Changes to a minibinder against a Phocaeicola paurosaccharolyticus DUF3788 family protein

The surface covered by the binder was a stretch of beta strands with adjoining loops and a little helix, on a DUF3788 family protein from Phocaeicola paurosaccharolyticus. It presented aromatic side chains and leucines among lysines and other polar residues. The binder was a 70-residue miniprotein.

Target sequence: MEEKVLSIKEIFPNDEVLENILGKSYIAFSELRERLSEYNIIPEWTFYNDTKCWLCKLLLKKKNLAWLSANEGSFIVTCYFLERHLEDVEKSPISQTTKEAFYVSKSWGKLTPMTIVTSGETINNDIIEMILLKKTLK

Starting binder: NSEKFVDKKEAKELAREFLKLFPPDPFDPDVFVDYLQDDKGFSEDQAYKIAEKVSEEEGQEIRQEVLANQ

All structures and outcomes here were computed predictions, and none was checked by experiment.

At the start, a binder loop lay across the target's aromatic residues, with binder D25 against target W67 and Y80, and binder P26 against target Y48, L55 and W67. Binder helix 2 ran past target K63, L82, R84 and L111, while helix 4 met target Y48, D50 and K57. Each variant was made from the current lead, initially this design.

The L21M/D25H/Q64E changes greatly boosted predicted affinity for the target, and the variant became the current lead. In the binder loop, H25 kept the aspartate's contacts, including the hydrogen bond to target Y80, and also reached target T78. A ring may suit this aromatic patch better than a carboxylate does. In helix 1, M21 settled against target W108 and G109, which the leucine had only grazed, and in helix 4, E64 made fuller contact with target D50. No single change could be credited.

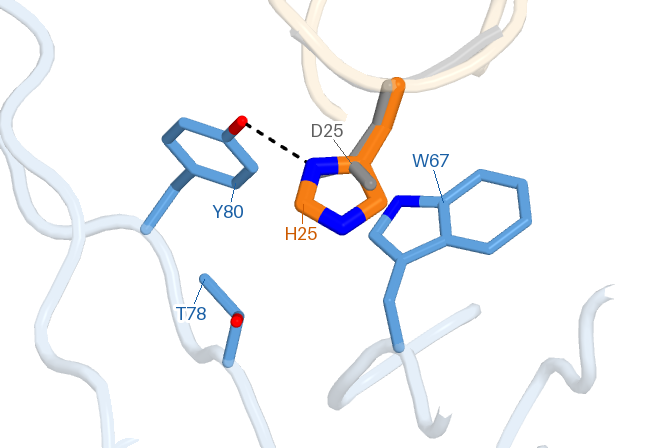
Binder change D25H beside target W67, T78 and Y80, with the old side chain gray, the new one orange and target residues blue. Only one of the repeated predictions is pictured each time, with dashes for its possible hydrogen bonds; a bond that most other predictions lack is treated as absent in the text.

Judged against the current lead, the V31Y variant's predicted hold on the target was about as firm, and it was not kept. The helix 2 tyrosine retained the valine's contact with target L111 and added W67 and Y80. However, the backbones of binder M21 and F22 lost their hydrogen bonds to target W108, so gains and losses may have cancelled.

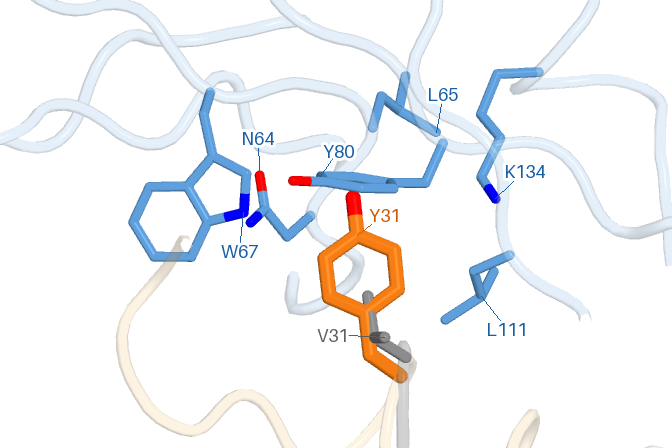
Binder change V31Y with nearby target residues, including W67, Y80 and L111.

All told, the R63K variant was predicted to bind the target more weakly, and it was dropped. Lysine preserved the salt bridge from helix 4 to target D50, although neighbouring binder E64 lost touch with that aspartate. Arginine's broader charged group may hold D50 better, but the contacts did not clearly explain the decline.

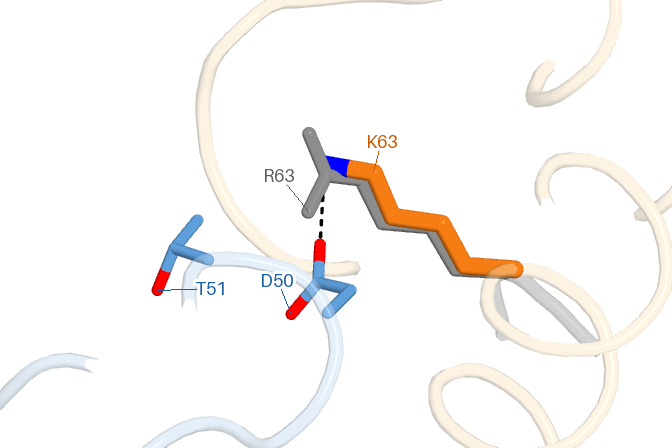
Binder change R63K beside target D50 and T51.

According to the structural model, M21Y/D34V/Q60L sharply decreased binding to the target, so the current lead stood. Binder Y21 met target G109 but no longer W108. In helix 2, V34 stayed against target L82 but gave up L111 and the salt bridge to K134. In helix 4, L60 still touched target Y48 but could not make the glutamine's hydrogen bond to D50. Any of these losses could have contributed.

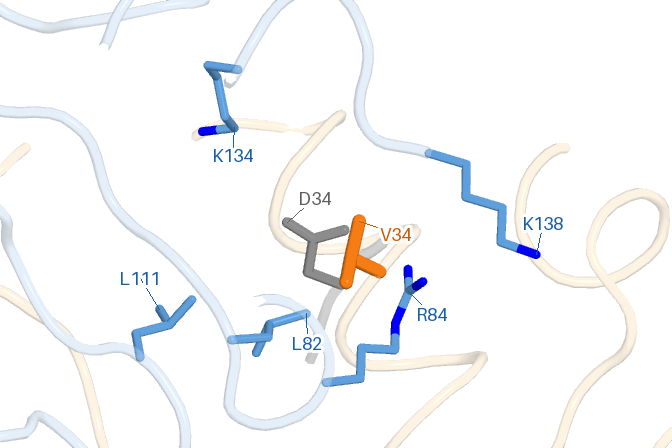
Binder change D34V with nearby target residues, including L82, L111 and K134.

The P23K/P24G/E64Q changes boosted predicted affinity and were carried forward. In the loop, K23 leaned on target W108, which the proline had only brushed, while G24 largely let go of target Y80 and W108. The restored Q64 touched target N49 as well as D50. Binder F22 now nestled against target Y80, W108 and L111, although the backbone hydrogen bonds to W108 disappeared. Removing the prolines may have freed the loop to seat that ring.

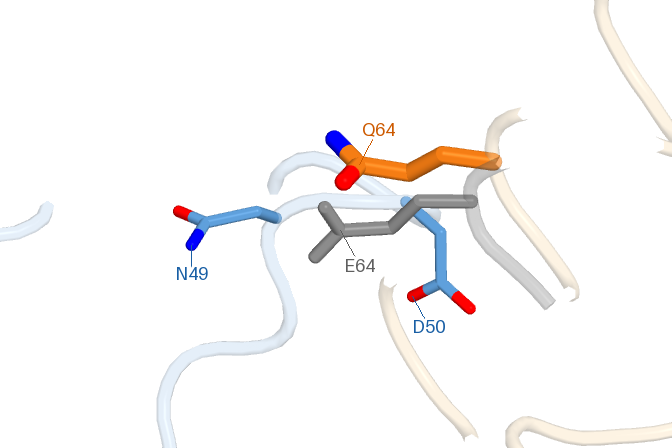
Binder change E64Q beside target N49 and D50.

Against this new lead, the F22W/H25T/P26A variant's modelled hold was much looser, and it was discarded. The binder adopted a different pose, with W22 against target L82 and K110, T25 against target K110 and L111, and A26 making scant contact. All three loop positions had left their places on the aromatic patch, suggesting that the original side chains helped to position the binder.

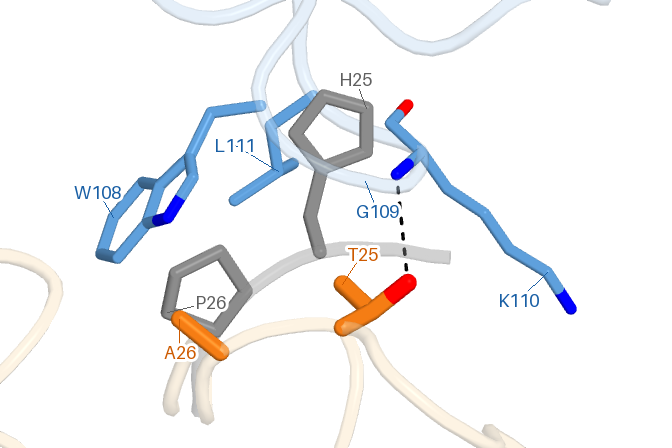
Binder changes H25T and P26A near target W108, G109, K110 and L111, with the old binder laid onto the new pose.

Overall, the F18Y/G24V/P26E variant was predicted to bind far more weakly and was set aside. It could not be placed reliably on the target, so its contacts offered no explanation. Binder F18 in helix 1 and G24 had been marginal to the interface, whereas P26 had rested on target Y48, L55 and W67. A charge could be costly in that hydrophobic spot, and valine could restrict the loop.

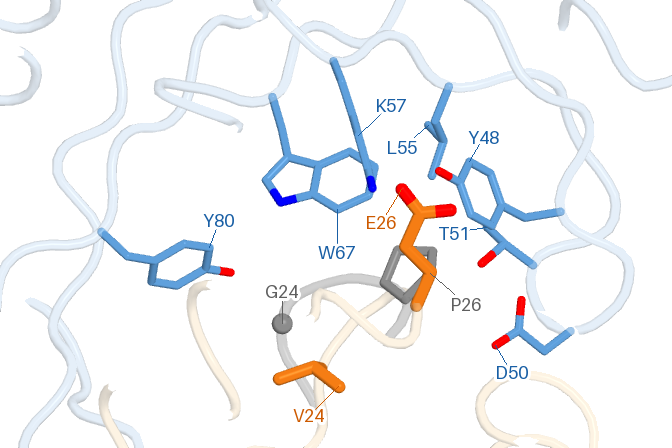
Binder changes P26E and G24V laid onto the earlier design's pose, near target residues including Y48, L55, W67 and Y80.

In the model, M21A/D34E/D38I greatly decreased binding, and the changes were not kept. The pose shifted. In helix 2, I38 retained target L82 but lost the aspartate's salt bridge to R84 and backbone hydrogen bond to K110, while E34 slipped off L82. Binder A21 exchanged the methionine's packing for a backbone hydrogen bond with target G109. Removing an acid beside basic target residues was one plausible cause.

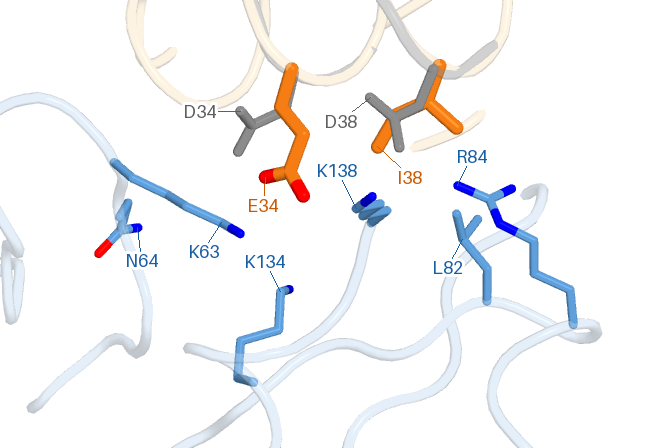
Binder changes D38I and D34E near target residues including L82, R84 and K134, with the old binder laid onto the new pose.

The D38E/D39N/Q60R changes severely compromised predicted affinity, leaving the current lead in place. The binder sat differently, and neither E38 nor N39 kept a lasting contact, where the aspartates had together covered target L82, R84 and K110. Binder R60 lay against target D50 instead of Y48. Keeping the negative charge at position 38 was not enough in this combination.

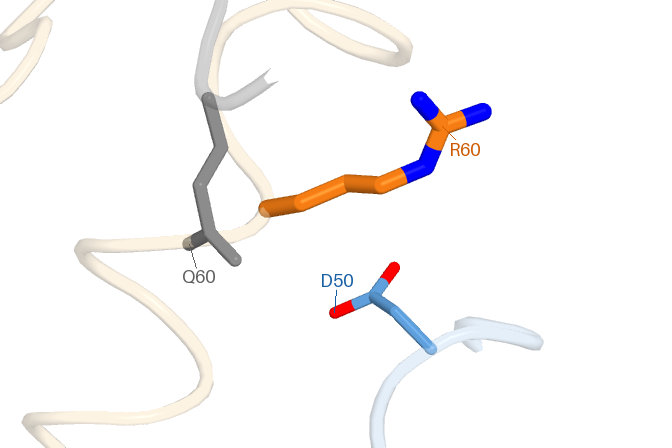
Binder change Q60R beside target D50, with the old binder laid onto the new pose.

Judged against the current lead, the V31T variant's predicted hold was firmer, and it took over as the lead. Threonine, similar in shape to valine but more polar, touched the same target L111. Nearby, binder D28 gained a salt bridge to target K57 and lost its hydrogen bond to N64 while staying against it. The benefit may therefore have been indirect.

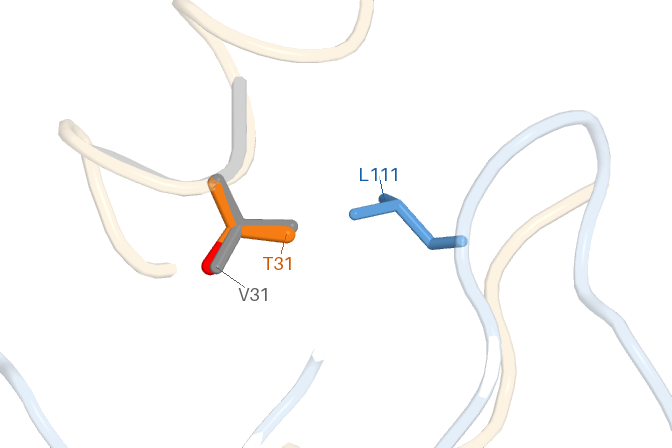
Binder change V31T beside target L111.

All told, the M21L/E44F/R63L variant was expected to bind more weakly, and it was dropped. Binder L63 still touched target D50 but could not form a salt bridge. Binder L21 kept target W108 without G109, and F44 in helix 3 lost the glutamate's faint contact with target K138. The missing charge pair was a likely contributor, though it was not isolated.

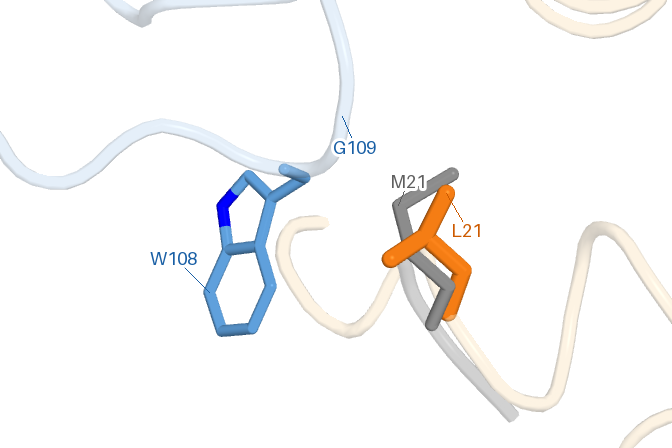
Binder change M21L, from M21L/E44F/R63L, beside target W108 and G109.

According to the structural model, Q60I greatly decreased binding, and it was not adopted. The glutamine had lain against target Y48 and hydrogen-bonded to the backbone of N49. Isoleucine did neither, touching target D50 in a shifted pose. This site appeared to suit a slender side chain with an amide tip better than a branched hydrophobic one.

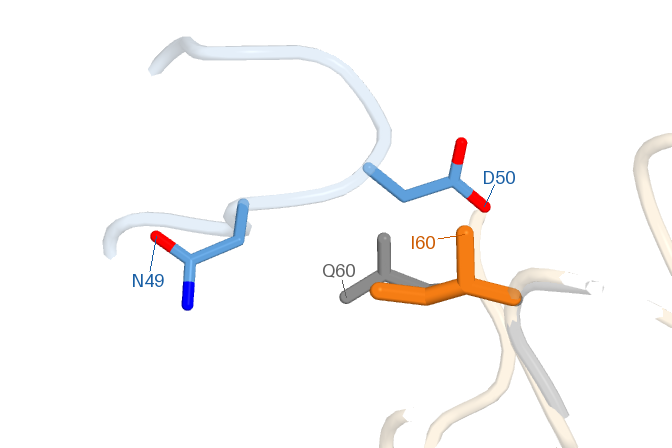
Binder change Q60I beside target N49 and D50, with the old binder laid onto the new pose.

The M21L change alone left predicted affinity about the same, and the current lead kept its methionine. Both hydrophobic side chains rested against target W108 and G109. This suggested that the decline with M21L/E44F/R63L came from the other changes, and that L21M might have added little to the first variant.

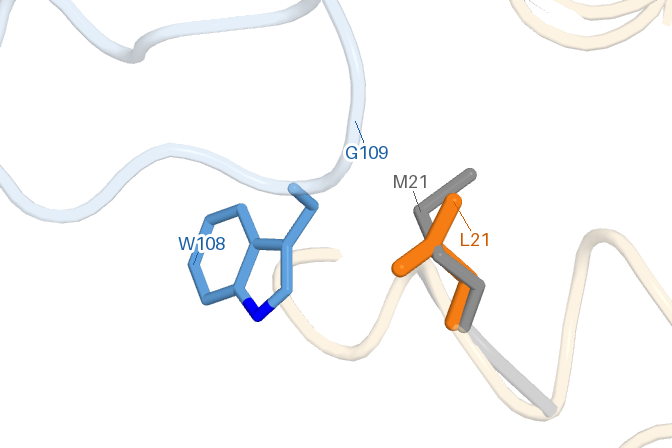
The single binder change M21L beside target W108 and G109.

Compared with the current lead, the F22Y/G24K/D28Y variant's computed hold was looser, so it was set aside. Binder Y22 lost target W108, while K24 came into contact with it. Binder Y28 spread over target K57, L59, K62 and N64 and hydrogen-bonded to the K62 backbone, but forfeited the salt bridge to K57. Its wider footprint apparently did not make up for the variant's losses.

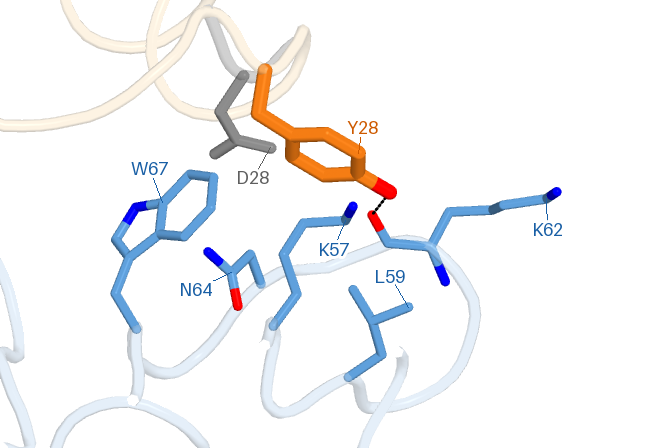
Binder change D28Y among target K57, L59, K62, N64 and W67.

Taken as a whole, the M21K/F22Y/P29F variant was predicted to bind more weakly and was not kept. Binder K21 only skimmed target W108 and lost G109, while Y22 retained the phenylalanine's partners. In helix 2, F29 found no stable partner where proline had grazed target K57. The lost packing at position 21 was the most visible difference, but the effects could not be separated.

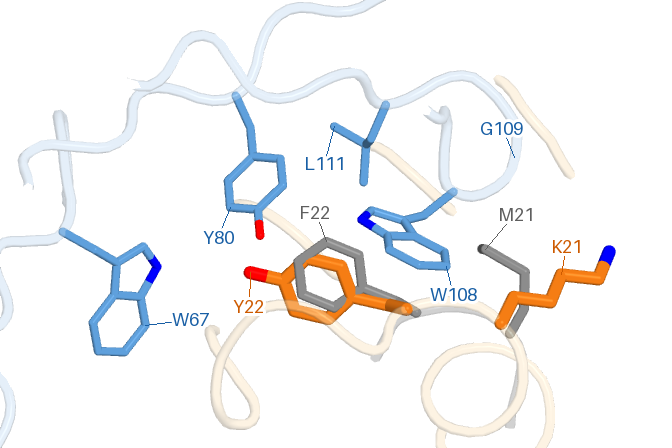
Binder changes F22Y and M21K among target W67, Y80, W108, G109 and L111.

In the model, F22Y alone sharply decreased binding, and the current lead stood. The tyrosine kept target Y80 and L111 and gained a hydrogen bond to W67, but both it and binder K23 lost target W108. A hydroxyl may fit poorly in this largely hydrophobic site. Every variant carrying F22Y fared worse, though the combinations suffered less, and one kept the W108 contact, so losing it could not explain them all.

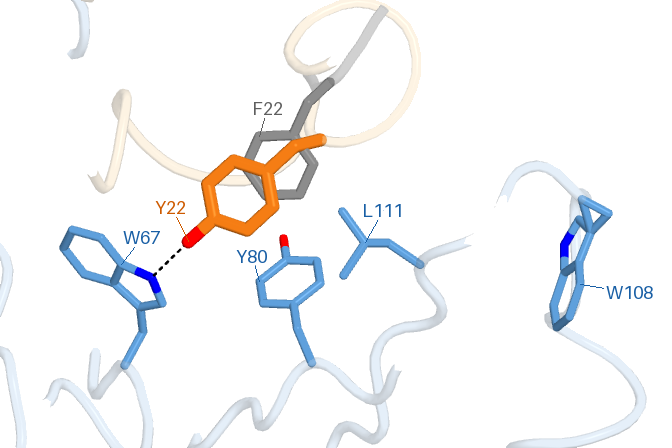
Binder change F22Y among target W67, Y80, W108 and L111.

The best design was the lead established by V31T. It differed from the start by L21M/P23K/P24G/D25H/V31T, position 64 having returned to glutamine. It was predicted to bind far better than the starting design, with a confidently modelled interface.

Final binder: NSEKFVDKKEAKELAREFLKMFKGHPFDPDTFVDYLQDDKGFSEDQAYKIAEKVSEEEGQEIRQEVLANQ

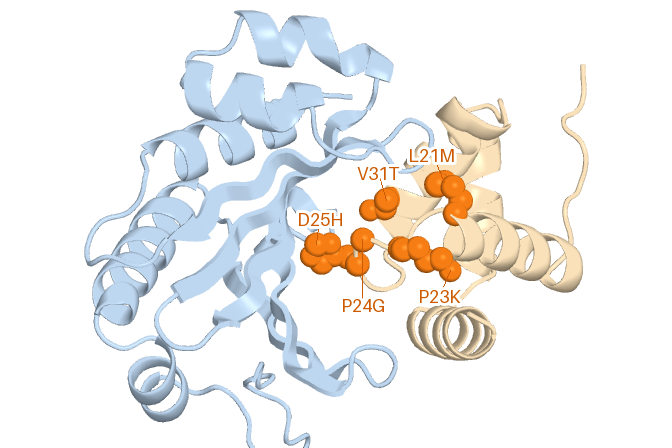
The whole final complex, with the target pale blue, the binder pale orange and the side chains that differ from the start as orange spheres.

The predictions favored a binder loop fitted to the target's aromatic patch: phenylalanine at 22 against target Y80, W108 and L111, histidine at 25 against target W67, T78 and Y80, and proline at 26 against target Y48, L55 and W67. Binder K23 and G24 were favored within a joint change, and methionine or leucine served about equally at 21. Around this core, the preferred binder residues were polar: threonine at 31, glutamine at 60 by target Y48 and N49, arginine at 63 for target D50, and aspartates at 28 and 38 for target K57 and R84 respectively.

The evidence was most direct at binder positions 21, 22, 31, 60 and 63, which were changed singly. The predictions argued against tyrosine at 22, isoleucine at 60 and lysine at 63, and, from combined changes only, against replacing H25, P26 or the interface aspartates. Larger side chains that merely touched more of the target brought no predicted gain.